# Mutating an antibody against a putative nucleotidyl transferase

The starting design was an antibody Fv set against a helix and neighboring loops of its target, a putative nucleotidyl transferase from the Stenosarchaea group. All structures and binding effects here were computed estimates that would need experimental confirmation.

Target sequence: MEQITDKKVKDWIDRFLAVIKEKYSPEKVLLFESRARGDNLIDSDVDLIIMSEKFEGINWLKRIRDVAVYWEGLVPLEPICYTPAEFEEKRR

Starting design: VH: EVQLVQSGAELKKPGESLKISCKASGYSFTDHHIVWVRQMPGEGLEWMGSILPDTDSTRYSLSFEGRVTFSVDKSTTTAYLQWSSLKVSDSAIYYCARAVWGIHTGRYLDPWGQGTLVTVSS VL: DIVMTQSPSSLSASVGDRVTITCRASQSINSYLNWYQQKPGKAPKVLIYAASSLESGIPSRFSGSGSGSHFTLTISSLQPEDFATYYCQESYSSPLFTFGQGTKVEIK

Predicted structure:
């Protein structure tokens, strides 16, 4: 049984972000990882905030689902998708 | 309304090639993975792998990697499952299914195609 | 890889019985667990997704519970049309879709 490692997770993130850059032209992506070091198979989530003008007019749950379809990692992806204006409002 | 319609039953000999189809309708074909599932006679469900039509990205289970090929034709909204050389042990029912969102990023399979019976015998 | 183990492998029950099927994951999968019903000669049909969410059109006698690594499917009052094989399936490690080995519910 092959273990999930930090290198494997990074590869999944890099491939994902390449697709997201092409599809959404995001203004900003913030990556947060809650995972333990690469000796845990299942304890880790990948948390992302993706900011793109292309989310305008799209329901928040639909944004998450549209983005998550491109995720190929074997750990959960936790995306939050804002327009830049929405993100600035939330930070205030 | 949302349907996956699979090609008909196949009777083949060992060593022959085969390509079976799964025609999708009633939804945006490129937005959802198509998942292939094998069910051997009298056995349970076995995930074979998946394909995302938008990107042609495939994932195969270890048991099937190198043994089958998934493909799609976006113009006909059809997914394909293909063997280059069938074995008797490939005799089974093969399902396609659409991966849809449940809650958050979790997915489940709905709908399923009706299944394609493949019989490989001498 | 995540291993999904169902119990029992089969059971016999009468119409009106309360039936409980369990599914255990080899590691925590939060609530990323689905249940399917398959009748002989038919494709599987989803009953419950996300451990406890009942799919549209599924009778309320079906319920799911659990989180982490232990899950149950309950049929509160078994009906004649409920004699089938039931599968759990994890969606935690999507794009993988690992199934349990199935539980056959037969008429007593």
């Amino acid at each position: 049984m092959e273990q999930i490692t930090d290198k494997k997770v990074k590869d999944w993130i890099d491939r994902f972000l390449a697709v997201i850059k092409e599809k959404y032209s995001p203004e900003k992506v913030l990556l947060f990882e809650s995972r333990a070091r690469g000796d845990n198979l299942i304890d880790s989530d990948v948390d992302l905030i993706i900011m793109s003008e292309k989310f305008e007019g799209i329901n928040w749950l639909k944004r998450i689902r549209d983005v998550a379809v491109y995720w190929e990692g074997l750990v959960p992806l936790e995306p939050i998708c804002y327009t830049p204006a929405e993100f600035e409002e939330k930070r205030r | 309304e949302v349907q996956l319609v699979q090609s008909g039953a196949e009777l083949k000999k060992p060593g022959e090639s085969l390509k079976i189809s799964c025609k999708a309708s009633g939804y945006s074909f490129t937005d959802h993975h198509i998942v292939w599932v094998r069910q051997m006679p009298g056995e349970g469900l076995e995930w074979m792998g998946s394909i995302l039509p938008d990107t042609d990205s495939t994932r195969y289970s270890l048991s099937f990697e190198g043994r089958v090929t998934f493909s799609v034709d976006k113009s006909t909204t059809t997914a394909y499952l293909q063997w280059s050389s069938l074995k008797v042990s490939d005799s089974a029912i093969y399902y396609c299914a659409r991966a849809v969102w449940g809650i958050h990023t979790g997915r489940y399979l709905d709908p399923w195609g009706q299944g394609t019976l493949v019989t490989v015998s001498s | 890889d995540i291993v999904m183990t169902q119990s029992p492998s089969s059971l016999s029950a009468s119409v009106g019985d309360r039936v409980t099927i369990t599914c255990r994951a080899s590691q925590s999968i939060n609530s990323y667990l689905n249940w399917y019903q398959q009748k002989p000669g038919k494709a599987p049909k989803v009953l419950i997704y996300a451990a406890s969410s009942l799919e549209s059109g599924i009778p309320s006698r079906f319920s799911g519970s659990g989180s982490g690594s232990h899950f149950t499917l309950t049929i509160s009052s078994l009906q004649p049309e409920d004699f089938a094989t039931y599968y759990c399936q994890e969606s935690y490690s999507s794009p993988l879709f690992t199934f349990g080995q199935g539980t056959k519910v037969e008429i007593k």

Numbering is sequential along each chain; residues marked heavy or light belong to the antibody. Heavy H33, L52, T55 and W101 lay along the target's helix at R65, A68, V69 and Y70, and heavy D54 formed a salt bridge with its K23. Heavy S57 and R59 hydrogen-bonded to the target's E72, while the light chain's CDR-L3 met its I42, E72, L74 and P76.

## Heavy G102Y + light Y92K

Heavy G102 made a backbone hydrogen bond to the target's R65. Light Y92 packed against the target's I42 and P76 and hydrogen-bonded to the I42 backbone.

What this pair did, basically, was reduce predicted binding. Light K92 gained a salt bridge to the target's D43, but heavy Y102 held no steady contact, and heavy W101 lost A68 and V69. The bulky tyrosine may have unsettled CDR-H3.

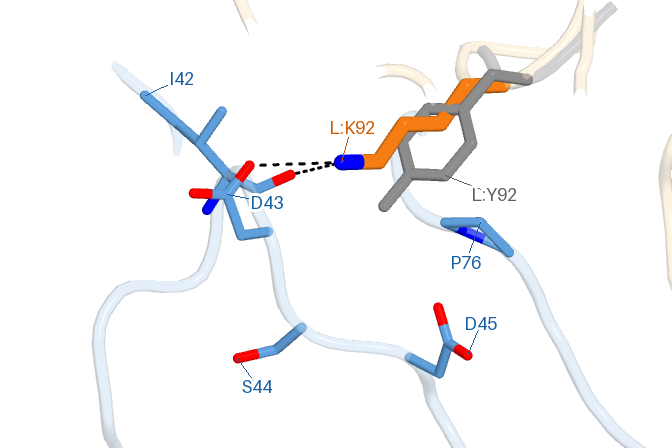
Light Y92K near the target's I42, D43 and P76, with the old side chain gray, the new one orange and target residues blue. These views use one predicted model apiece and draw its polar contacts as dashes; the text counts only contacts that most of the models share.

## Light S93D + S94T

Both serines grazed the target's L74, and light S94 also brushed G73.

The affinity prediction came back sharply down. No reliable pose emerged, though a carboxylate beside leucine could plausibly have been costly.

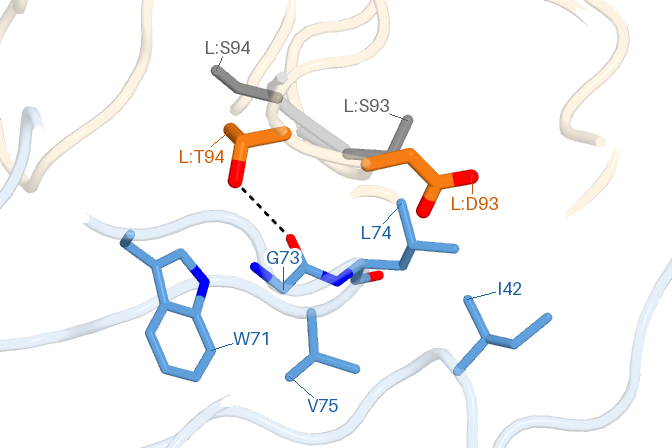
Light S93D and S94T near the target's G73, L74 and V75.

## Heavy D54G + W101F

Heavy D54 paired with the target's K23 and hydrogen-bonded to Y70; heavy W101 covered R65, A68 and V69.

Here the mutations lowered predicted binding, and the pose was uncertain. Glycine could not form the salt bridge and phenylalanine offered less surface, so either might have been responsible.

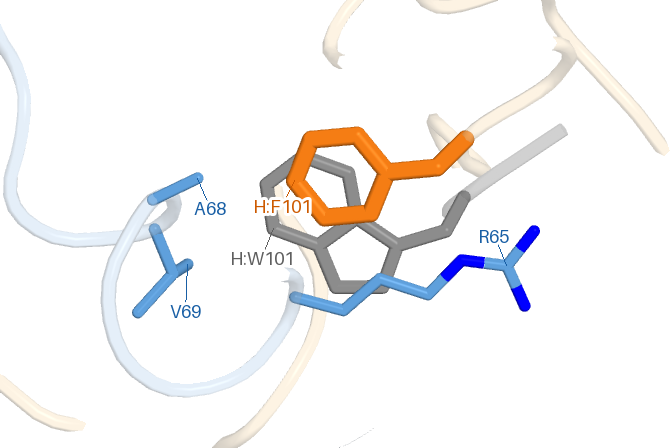
Heavy W101F beside the target's R65, A68 and V69.

## Heavy H33N + L52E

Both original residues rested on the target's V69, with heavy L52 also reaching Y70.

Against the running best, this variant was predicted to bind far more weakly. It could not be placed confidently, perhaps because an amide and a charge suited this hydrophobic patch poorly.

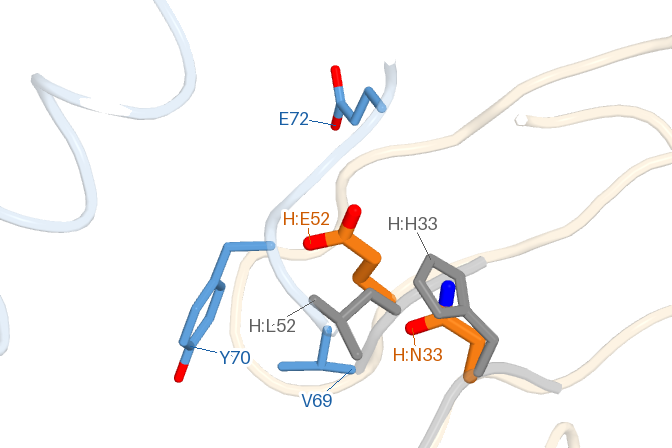
Heavy H33N and L52E, laid onto the earlier design's pose, near the target's V69, Y70 and E72.

## Heavy D31H + light Y92V

Heavy D31 only skimmed the target's V69, while light Y92 spanned its I42 and P76.

With these mutations, computed affinity fell steeply and no dependable pose remained. Valine may have been too short to replace tyrosine, though the histidine could also have contributed.

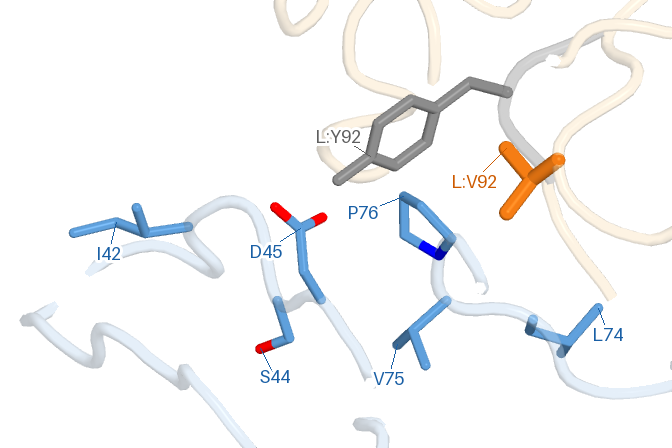
Light Y92V near the target's I42, V75 and P76.

## Light Y92F + S93W

Light Y92 had its hydrogen bond to the target's I42 backbone, and light S93 lightly touched L74.

In complex with the target, this variant was predicted to bind less favorably than the running best. Light F92 kept the target's P76 but lost I42, light W93 merely brushed P76, and heavy W101 lost V69. The missing hydroxyl or the added bulk probably disturbed the fit.

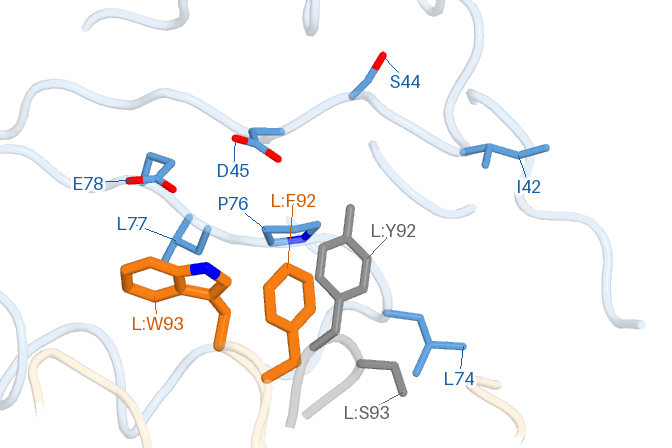
Light Y92F and S93W near the target's I42, L74 and P76.

## Heavy D54I + W101F

This variant again replaced the partner of the target's K23 and the tryptophan lying over R65, A68 and V69.

Its effect was to weaken predicted binding, with no trustworthy pose. Both variants at heavy 54 removed the charge, but both also carried W101F, so the causes stayed entangled.

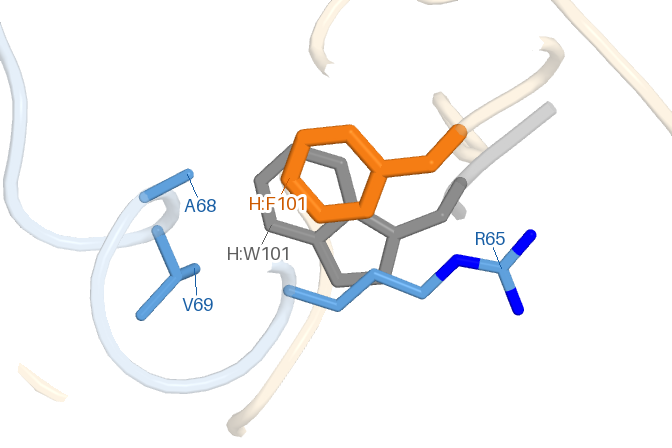
Heavy W101F against the target's R65, A68 and V69.

## Heavy G106Y + light P95S

Heavy G106 had no lasting target contact, and light P95 packed against the target's E72.

The affinity estimate went up, and this variant became the running best. Heavy Y106 made no steady contact either, and light S95 only grazed E72, but light S94 gained a hydrogen bond to the target's W71 backbone. Removing proline may have let CDR-L3 settle differently, although an indirect effect of the tyrosine remained possible.

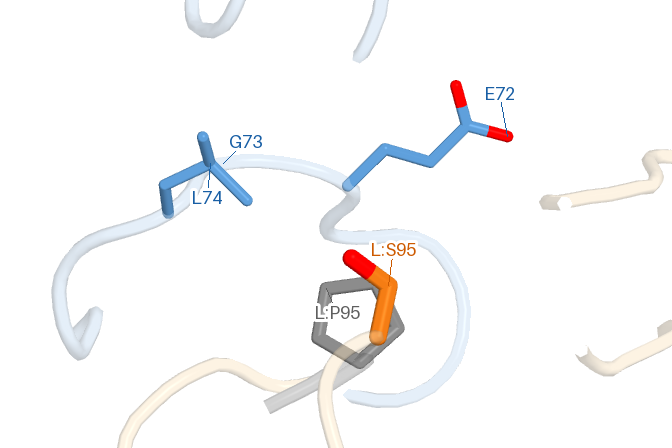
Light P95S beside the target's E72, G73 and L74.

## Heavy R59Q + A99T

Heavy R59 hydrogen-bonded to the target's E72 backbone but sat near the like-charged R15. Heavy A99 had no steady contact.

Here predicted binding held about level, and neither mutation was kept. Heavy Q59 bonded to and packed against E72, and light S94 and S95 gained bonds to the target's backbone, while heavy W101 lost V69. Gains and losses may have canceled.

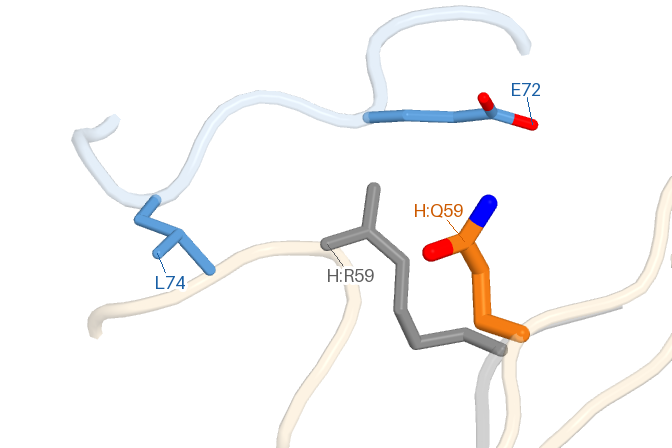
Heavy R59Q near the target's E72 and L74.

## Light S93T + L96P

In the running best, both residues packed against the target's L74.

Compared with that design, the variant was expected to bind more weakly. Light T93 reached both L74 and V75, but light P96 hardly met L74, and light Y32 lost the target's P76. Proline probably covered less of the leucine and constrained the loop.

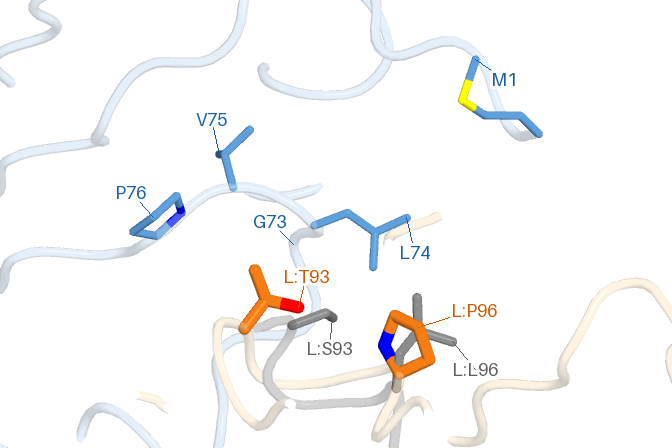
Light S93T and L96P near the target's L74, V75 and P76.

## Heavy D31M + A99T

Heavy D31 made only glancing contact with the target's V69, and heavy A99 made no steady contact.

Where these mutations were made, modelled affinity climbed, and both were carried forward. Heavy M31 packed against the target's D66 and Y70, while heavy T99 still lacked a steady contact. Methionine seemed the likelier contributor, bringing nonpolar surface and removing a negative charge near D66, but it was not tested alone.

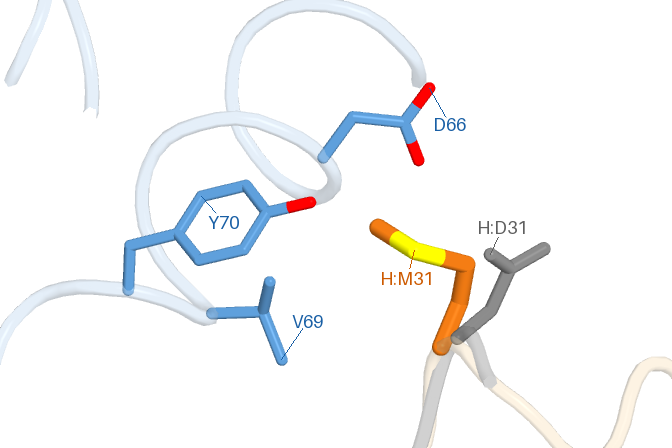
Heavy D31M beside the target's D66, V69 and Y70.

## Heavy R59T + light Y32I

Heavy R59 bonded to the target's E72 backbone, and light Y32 rested on its P76.

The modelled complex was less favorable than that of the running best. Neither replacement kept a steady contact. Threonine probably lacked the reach that let both arginine and glutamine engage E72.

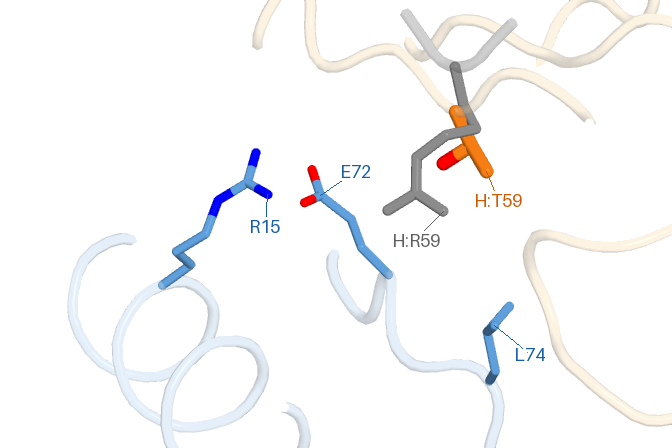
Heavy R59T near the target's R15, E72 and L74.

## Light Y32K + S53N

Light Y32 packed against the target's P76, whereas light S53 had no stable contact.

What these mutations did was boost predicted binding, giving a new running best. Light K32 barely reached P76, and light N53 had no steady partner. However, light S95 gained hydrogen bonds to the target's W71 and G73 backbone, and V75 packing passed from light Y92 to S93. The benefit may therefore have come indirectly, through a reseated CDR-L3.

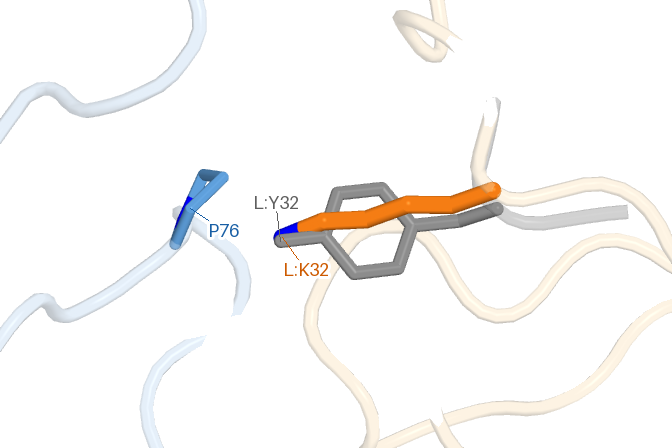
Light Y32K beside the target's P76.

## Heavy M31D + light S95P

This variant restored two starting residues. Heavy M31 packed on the target's Y70, while light S95 bonded to the W71 and G73 backbone and lay against E72.

The affinity prediction dropped sharply. Heavy D31 only brushed V69, light P95 lost both hydrogen bonds, and light S93 lost V75. Proline has neither a hydroxyl nor a backbone NH to donate, which probably mattered, though the two reversions were not separated.

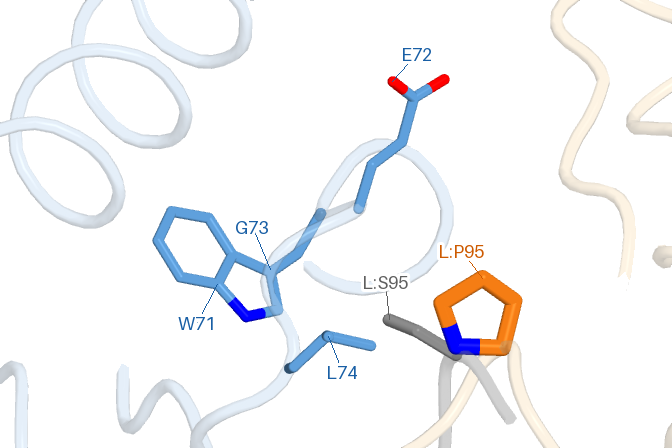
Light S95P near the target's W71, E72 and G73.

## Heavy H33Y + light K32Y

Heavy H33 packed against the target's V69, and light K32 just touched its P76.

Here the pair lowered predicted binding, and the running best stood. Heavy Y33 added a hydrogen bond to the V69 backbone and light Y32 regained P76. Yet heavy W101 lost A68, light S93 lost V75, and the W71 bond moved from light S95 to S94. The larger rings may have displaced their neighbors.

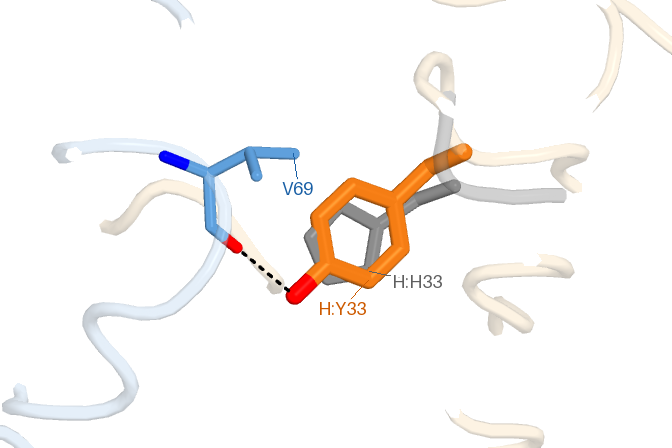
Heavy H33Y against the target's V69.

## The overall best design

The best design carried heavy D31M + A99T + G106Y and light Y32K + S53N + P95S. It was predicted to bind far better than the start, with a confidently modelled interface.

Final design: VH: EVQLVQSGAELKKPGESLKISCKASGYSFTMHHIVWVRQMPGEGLEWMGSILPDTDSTRYSLSFEGRVTFSVDKSTTTAYLQWSSLKVSDSAIYYCARTVWGIHTYRYLDPWGQGTLVTVSS VL: DIVMTQSPSSLSASVGDRVTITCRASQSINSKLNWYQQKPGKAPKVLIYAASNLESGIPSRFSGSGSGSHFTLTISSLQPEDFATYYCQESYSSSLFTFGQGTKVEIK

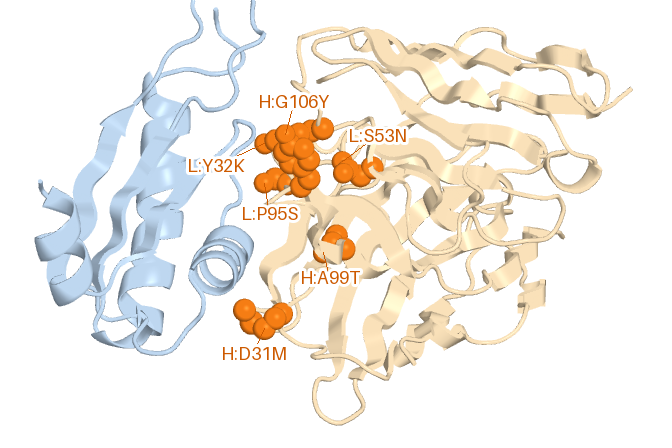
The final complex, with the target pale blue, the binder pale orange and side chains that differ from the start shown as orange spheres.

## What this target wants from a binder

Along the target's R65 to Y70 stretch, the predictions favored broad packing from heavy M31, H33, L52 and W101, with heavy G102 bonding to R65 through its backbone. They favored keeping acidic heavy D54 opposite K23, and a long hydrogen-bonding side chain, arginine or glutamine, at heavy 59 near E72.

At the target's W71 to P76 loop, they favored serines at light 93 to 95, leucine at light 96 against L74, and tyrosine at light 92 on P76. Designs with lysine at light 32 fared better than those with tyrosine, despite less direct contact.

Since mutations came in pairs, these preferences remained inferences. The predictions argued against acidic residues beside V69 or L74, proline at light 95 or 96, and large rings at heavy 33, heavy 102 or light 93, and they did not reliably reward a new contact gained at the expense of existing packing.